# Reading a nanobody interface, one mutant at a time

The starting design is a 123-residue nanobody modelled against a largely helical surface of an AcrR family transcriptional regulator from Actinomycetes. Every structure and effect described here is a prediction, with no binding measurement behind it.

Target: MSEVTTKERITAAATYLLTEHGAAGVSMRKVAAAVGITPMAIYQYFPDREALLNAVADAAFAELVRRWEAADRPVEADARLREMLVDHVDFALAQPRLYDYMFTARRDQARKFPADFEARKSPTFNLVADAVSAGIDQELFRGDQDIWETSLIFAALLHGLIQLHHGDRIGMPEPAFRALCLRLGERMIDELRV

Starting nanobody: EVQLLESGGGEVQPGGSLRLSCAASGFTVGNSLMSWYRQAPGKQREWVSTIDTSGFADYAESVKGRFTISRDNAKNTLYLQMSSLRAEDTAVYYCATLLVSSRGSTVQVKQYWGQGTLVTVKP

Predicted starting complex, target first:
Amino acid sequence: MSEVTTKERITAAATYLLTEHGAAGVSMRKVAAAVGITPMAIYQYFPDREALLNAVADAAFAELVRRWEAADRPVEADARLREMLVDHVDFALAQPRLYDYMFTARRDQARKFPADFEARKSPTFNLVADAVSAGIDQELFRGDQDIWETSLIFAALLHGLIQLHHGDRIGMPEPAFRALCLRLGERMIDELRV
Amino acid sequence: EVQLLESGGGEVQPGGSLRLSCAASGFTVGNSLMSWYRQAPGKQREWVSTIDTSGFADYAESVKGRFTISRDNAKNTLYLQMSSLRAEDTAVYYCATLLVSSRGSTVQVKQYWGQGTLVTVKP
Repeated sequence: MSEVTTKERITAAATYLLTEHGAAGVSMRKVAAAVGITPMAIYQYFPDREALLNAVADAAFAELVRRWEAADRPVEADARLREMLVDHVDFALAQPRLYDYMFTARRDQARKFPADFEARKSPTFNLVADAVSAGIDQELFRGDQDIWETSLIFAALLHGLIQLHHGDRIGMPEPAFRALCLRLGERMIDELRV
Repeated sequence: EVQLLESGGGEVQPGGSLRLSCAASGFTVGNSLMSWYRQAPGKQREWVSTIDTSGFADYAESVKGRFTISRDNAKNTLYLQMSSLRAEDTAVYYCATLLVSSRGSTVQVKQYWGQGTLVTVKP
């Protein structure tokens, strides 16, 4: 019989509170109460709130990778990048507060370009970098490109569009916003092609 | 089966008092995060107060000093003592709990709500 640990229960409760209320809505006391442990006992698992929120972020990144890997994906790198863009937009619109904490909020444990990305410390960035590299190997993309800078262009486009949307700076309904993201992503992919 | 049943609502004059009750079943109030929320007509549901397992209580600024959350573990019941009531306190009041459960290797986190009890403060 497989059993969920107390640490996993704590992380799940914190993820829920972050998703529903943002990082400001997560306190050690609220999380402990939701799990049914004392406020003092939670510190046996996480030394402070920042450590708990970093665990929430780490679990969320791992889940995005798991979902990507569980589905059949196109072999062609350009189609893979298109699907990655769609998946990230879907996630950002479904869970805006978790997305903001993972990708936008200032965090001590956030990965820093270039060194942390080149060392493959970001699981979701690795997926983009691997697709860019595969496109070069497949001769779909020009070989004169820096894989890490090219991948950063995709990340910057995605995060910029999502931030503009969440800030109510894009005056169109959601289906039109999704279509805009795809069109701009296609233009960027076209720039990579041989 | 988790159930939350609020009672004690009614009409009251400004400055008056009411005590709301929430009878719980299917879980233990003393081991859970327990909260009160309220929803005025045409407005979003808002948080009012929370009590944790150690008895530490926290309150929304708009009710601090006027409302007191408490519980009776023997009766498995949560309370909200409201005093110095104002017209803006008129709302449906909801009892709520956030529960974490496990089924095999799966963790489930769910917020449960009662049906609510109406509090009306007459002008």

Numbering runs sequentially along each chain, without an antibody scheme. The nanobody's CDR3 loop lays Leu98, Val100, Val107 and Val109 across a mostly hydrophobic target patch that includes Val4, Ala12, Tyr16, Leu17 and Ala34. In CDR1, Leu33 rests on target Lys30, Ala33 and Ala34. In CDR2, Asp52 forms a salt bridge with target Arg29.

All substitutions are in the nanobody. Each mutant is compared with the working design, the best so far, and is carried forward only if it does better.

## 1. Positions 98 and 111

Leu98 sits against target Tyr16, Leu17 and Ala34, while Gln111 grazes Tyr16. What happens with isoleucine in place of Leu98 and valine in place of Gln111?

Prediction: The modelled interface deteriorates sharply, leaving no reliable pose. Both new side chains branch near the backbone, which may disturb the loop, but either could be responsible.

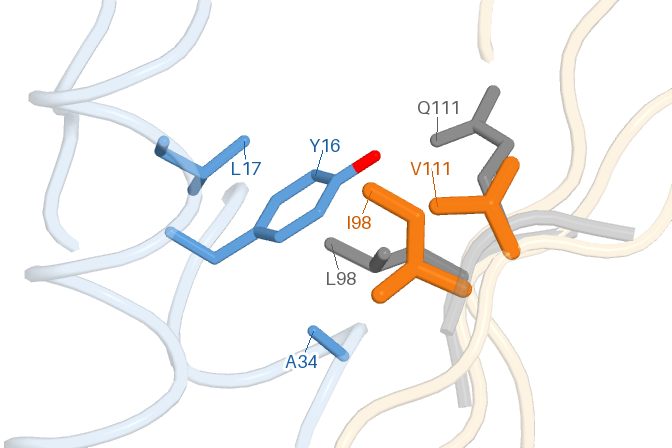
Ile98 and Val111 overlaid on the earlier pose near target Tyr16, Leu17 and Ala34, with old side chains gray, new ones orange and target residues blue. Here and below, any dashes link polar atoms that lie close in one sampled model; the text counts only contacts that most of the models share.

## 2. Position 99

Leu99 only brushes target Ala34. How does tyrosine in place of Leu99 fare?

Prediction: The substitution is predicted to be damaging, and the nanobody's placement becomes uncertain. A rigid aromatic ring may be hard to accommodate here.

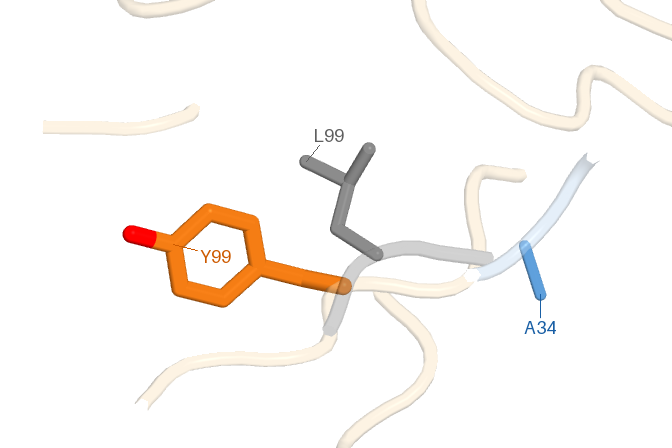
Tyrosine in place of Leu99, beside target Ala34.

## 3. Positions 32 and 108

Ser32 lightly touches target Ala33, and Gln108 has no consistent partner. What follows from alanine in place of Ser32 and leucine in place of Gln108?

Prediction: The modelled interface deteriorates. No dependable pose emerges, and the sparse original contacts do not explain why.

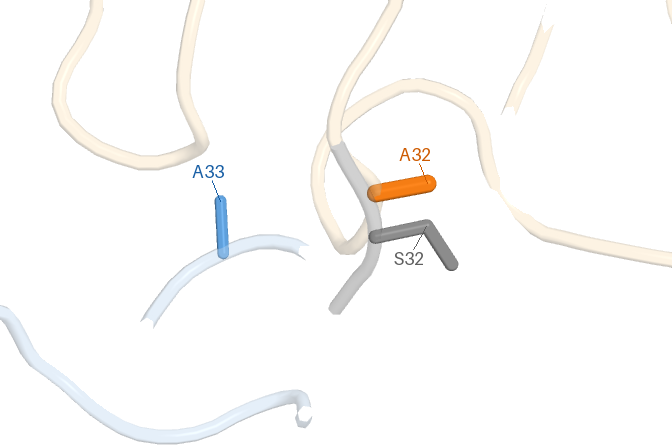
Alanine in place of Ser32, beside target Ala33.

## 4. Position 109

Val109 nestles against target Ala12 and Tyr16. What does leucine in place of Val109 do?

Prediction: It is predicted to be severely damaging, with no convincing complex. Both residues are hydrophobic, so leucine's longer reach or different branching is the likely problem.

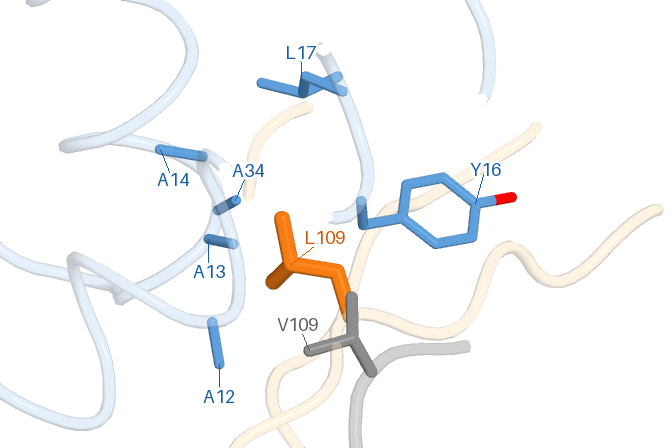
Leu109 overlaid on the earlier pose near target Ala12, Ala13 and Tyr16.

## 5. Position 111

Gln111 just reaches target Tyr16. What about arginine in place of Gln111?

Prediction: The modelled interface improves, and this mutant becomes the working design. Arg111 lies against target Tyr16 and forms a salt bridge with Glu20, so length and positive charge probably both help. Elsewhere, nanobody Trp47 meets target His21, Asp58 pairs with target Lys30, and Ser102 hydrogen-bonds to target Arg9.

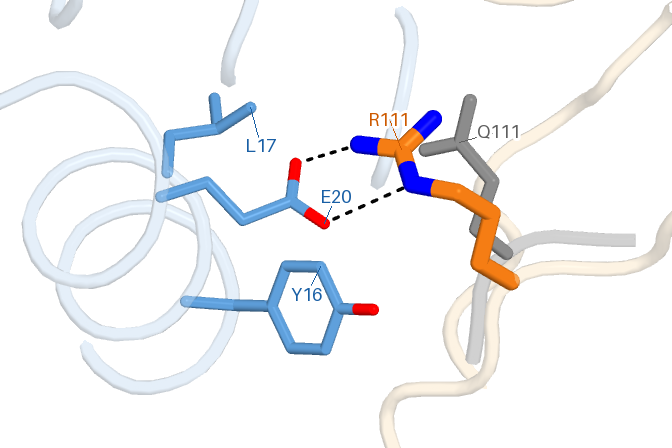
Arginine in place of Gln111, with target Tyr16, Leu17 and Glu20.

## 6. Positions 31 and 99

Asn31 skims target Ala33, as Leu99 does target Ala34. How do valine in place of Asn31 and tryptophan in place of Leu99 perform?

Prediction: Together they are predicted to be highly damaging, and the pose becomes unreliable. The earlier tyrosine result casts suspicion on the ring at 99, though Val31 may contribute.

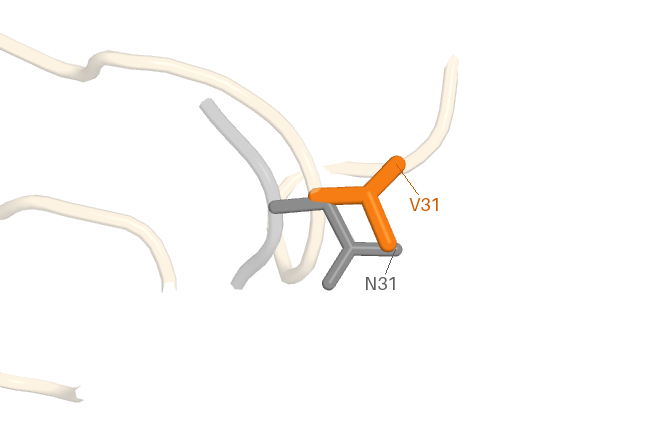
Valine in place of Asn31, with no target residue close enough to draw.

## 7. Position 98

Leu98 contacts target Tyr16, Leu17 and Ala34. What comes of phenylalanine in place of Leu98?

Prediction: The modelled interface deteriorates badly, with no settled pose. The space between these target residues probably suits an aliphatic side chain better than a broad, flat ring.

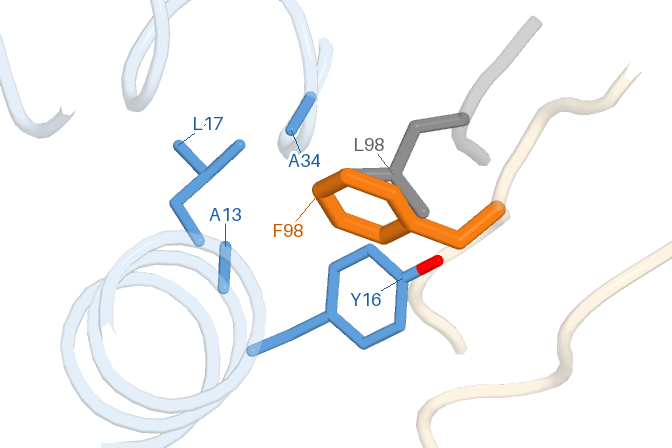
Phenylalanine in place of Leu98, among target Ala13, Tyr16, Leu17 and Ala34.

## 8. Positions 58 and 100

Asp58 makes a salt bridge with target Lys30, and Val100 lies against target Arg9, Ala34 and Val35. What about glutamate in place of Asp58 and glutamine in place of Val100?

Prediction: The pair is predicted to be very damaging, leaving no trustworthy pose. Glutamine brings a polar amide into hydrophobic packing, while glutamate holds the same charge farther out. Either could spoil the fit.

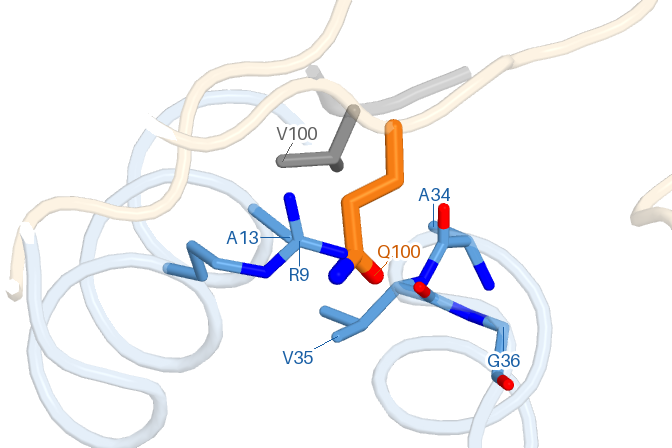
Gln100 overlaid on the earlier pose near target Arg9, Ala34 and Val35.

## 9. Positions 33 and 53

Nanobody Leu33 and Thr53 both rest on target Ala33, and Leu33 also meets target Lys30. What happens with tyrosine in place of Leu33 and leucine in place of Thr53?

Prediction: The modelled interface deteriorates steeply, and no clear pose remains. One or both larger side chains may crowd the target helix.

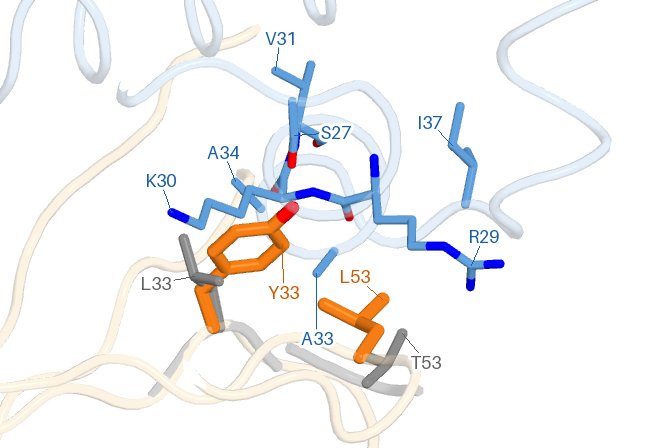
Tyr33 and Leu53 overlaid on the earlier pose near target Arg29, Lys30, Ala33 and Ala34.

## 10. Positions 53 and 54

Thr53 leans on target Ala33, while Ser54 now only grazes target Arg29 and Pro39. How do serine in place of Thr53 and valine in place of Ser54 fare?

Prediction: The pair is predicted to be advantageous, and both join the working design. Ser53 merely brushes target Ala33 and Pro39, but Val54 settles against Pro39. Hydrophobic contact with the proline ring may explain the gain, though neither substitution is tested alone.

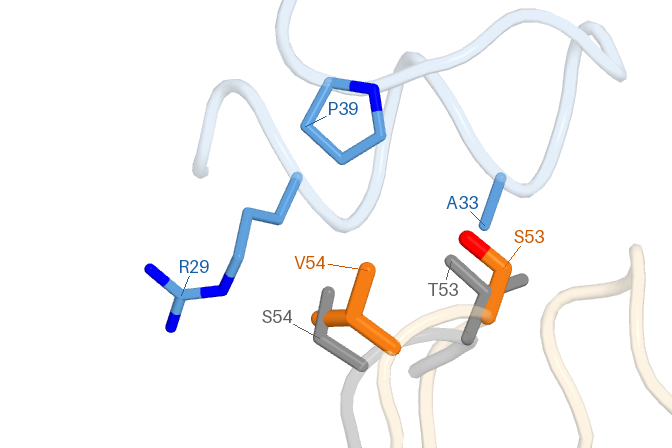
Ser53 and Val54, with target Arg29, Ala33 and Pro39.

## 11. Positions 99 and 109

Leu99 brushes target Ala34, and Val109 now fits against target Ala12, Ala13 and Tyr16. What follows from tryptophan in place of Leu99 and threonine in place of Val109?

Prediction: The modelled interface deteriorates greatly, with no credible pose. Threonine keeps valine's shape but brings a hydroxyl to a nonpolar patch. The ring at 99 is also a plausible cause.

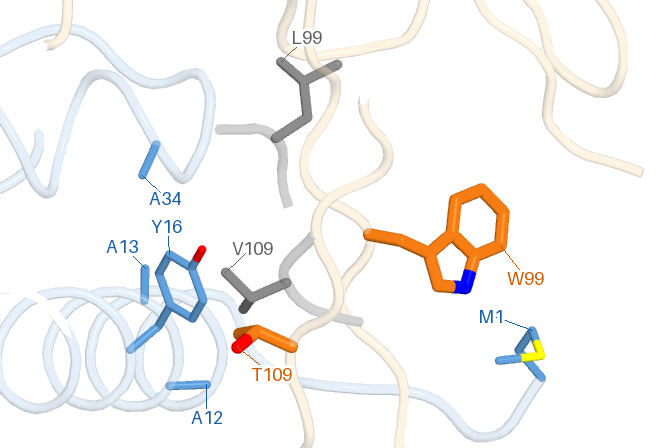
Trp99 and Thr109, with target Ala12, Ala13, Tyr16 and Ala34.

## 12. Positions 53 and 101

Ser53 skims target Ala33 and Pro39, and Ser101 just reaches target Arg9. What do threonine in place of Ser53 and asparagine in place of Ser101 do?

Prediction: They are predicted to be strongly damaging. Thr53 regains its packing on target Ala33, while Asn101 has no stable contact. Backbone hydrogen bonds disappear between Val100 and target Ala34, and between Gly104 and target Val4. CDR3 may shift, but these changes do not establish the cause.

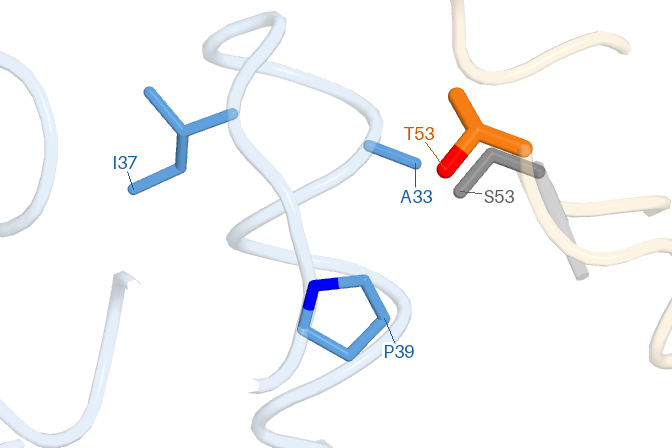
Threonine in place of Ser53, with target Ala33, Ile37 and Pro39.

## 13. Positions 102 and 105

Ser102 touches target Val4 and hydrogen-bonds to Arg9, while Ser105 bonds backbone to backbone with target Ser2. What about aspartate in place of Ser102 and tryptophan in place of Ser105?

Prediction: The modelled interface deteriorates severely, and the pose is unresolved. This stretch runs close to the target's N-terminus and may not accept the added charge or bulk.

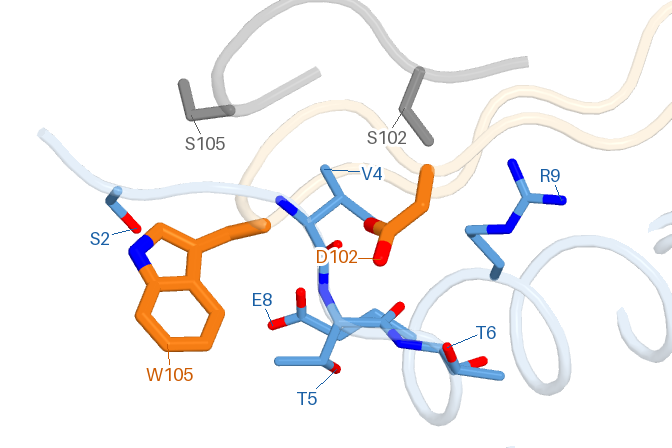
Asp102 and Trp105 overlaid on the earlier pose near target Ser2, Val4 and Arg9.

## 14. Positions 98 and 101

Leu98 sits against target Tyr16, Leu17 and Ala34, and Ser101 grazes target Arg9. How do isoleucine in place of Leu98 and tyrosine in place of Ser101 perform?

Prediction: The pair is predicted to be tolerated, with no gain, so the working design stays. Ile98 keeps leucine's partners, and Tyr101 finds no steady one. Ser53 gains packing on target Ala33 and Val107 on target Glu8, while Val109 loses target Ala13.

The Val100 and Gly104 backbone bonds vanish again, so their loss alone cannot explain mutant 12. Isoleucine's fit also points toward Val111 as the problem in mutant 1, although the surrounding sequence differs.

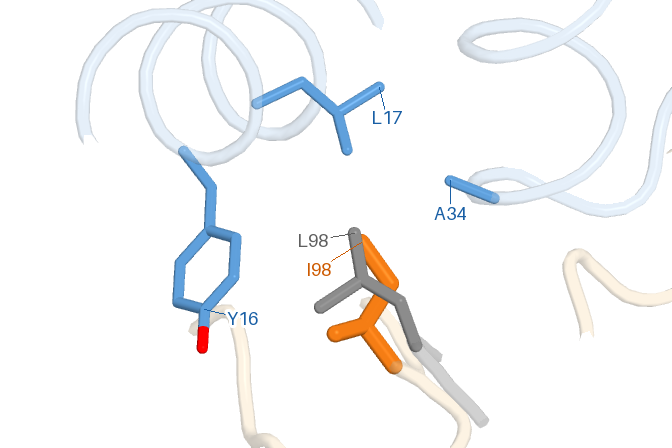
Isoleucine in place of Leu98, with target Tyr16, Leu17 and Ala34.

## 15. Position 99

Leu99 makes only glancing contact with target Ala34. What does glutamine in place of Leu99 do?

Prediction: The modelled interface holds about level, and the substitution is not kept. Gln99 still brushes target Ala34, and the same backbone bonds are lost. This position apparently does not need a hydrophobic side chain.

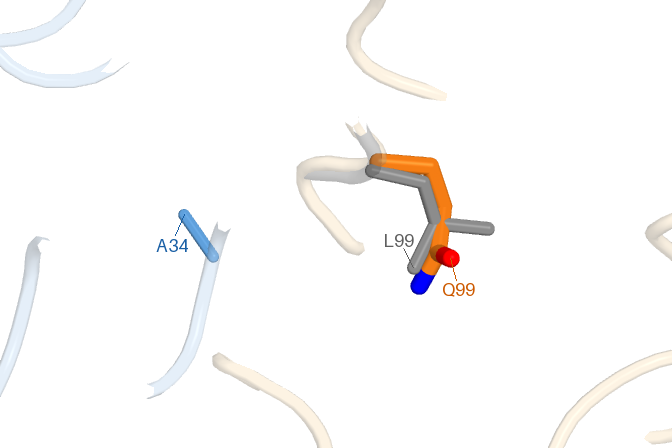
Glutamine in place of Leu99, beside target Ala34.

## 16. Positions 53 and 102

Ser53 lightly touches target Ala33 and Pro39, while Ser102 engages target Val4 and Arg9. What comes of phenylalanine in place of Ser53 and tyrosine in place of Ser102?

Prediction: The combination is predicted to be highly damaging, with no dependable pose. Either serine may occupy a space too tight for a ring.

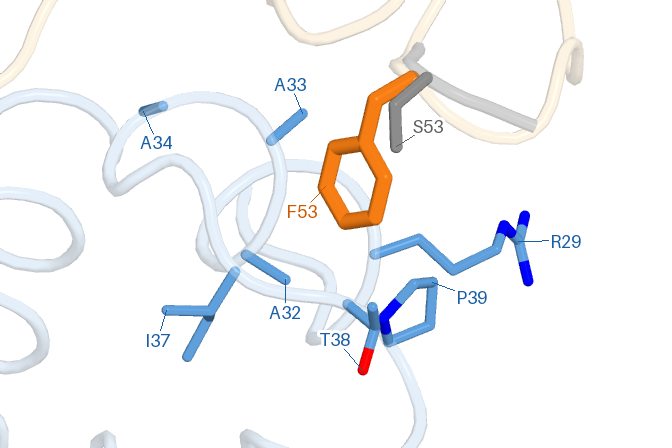
Phe53 overlaid on the earlier pose near target Arg29, Ala33 and Pro39.

## 17. Positions 56 and 99

Phe56 lies against target Arg29, and Leu99 skims target Ala34. What happens with glycine in place of Phe56 and glutamine in place of Leu99?

Prediction: The modelled interface improves, and both are kept. Gly56 hardly reaches target Arg29, but Val54 now packs against it. Gln99 still grazes target Ala34, which loses its backbone bond to Val100. Since Gln99 alone is neutral, glycine probably drives the gain, perhaps by letting CDR2 settle around the arginine.

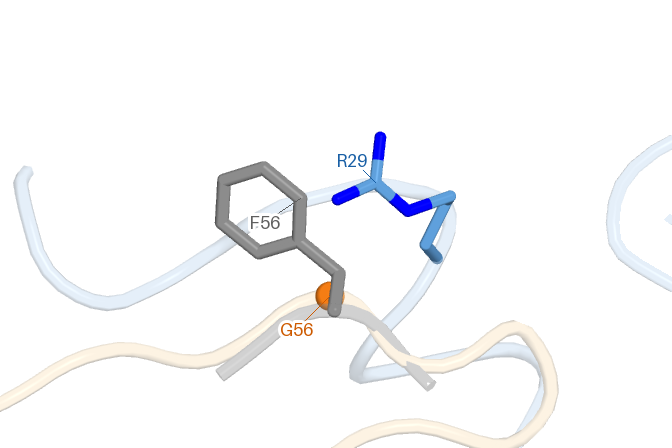
Glycine in place of Phe56, beside target Arg29.

## What this target wants

Mutant 17 is the best design overall, with a confidently predicted interface far better than the starting one. It carries Ser53, Val54, Gly56, Gln99 and Arg111.

Final nanobody: EVQLLESGGGEVQPGGSLRLSCAASGFTVGNSLMSWYRQAPGKQREWVSTIDSVGGADYAESVKGRFTISRDNAKNTLYLQMSSLRAEDTAVYYCATLQVSSRGSTVQVKRYWGQGTLVTVKP

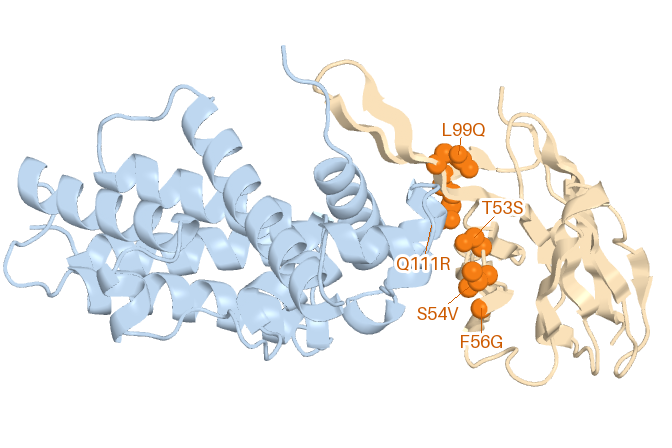
The final complex, with the target pale blue, the nanobody pale orange and side chains that differ from the start as orange spheres.

The predictions favor a compact aliphatic core: leucine or isoleucine at 98 against target Tyr16, Leu17 and Ala34, valines at 100, 107 and 109, and leucine at 33. Around it they favor complementary charges, pairing nanobody Asp52, Asp58 and Arg111 with target Arg29, Lys30 and Glu20, respectively. The framework helps too, with Tyr37 hydrogen-bonding to target Glu20 and Trp47 resting on target His21.

In CDR2, the favored arrangement is small residues at 53 and 56, with valine at 54 covering target Arg29 and Pro39. Position 99 accepts leucine or glutamine.

The clearest things to avoid are phenylalanine at 98, tyrosine at 99 and leucine at 109. Paired substitutions also caution, less conclusively, against bulk at 33, 53, 102 or 105 and polar groups at 100 or 109. On this surface, the predictions reward close fit and matched charge more than extra hydrophobic bulk.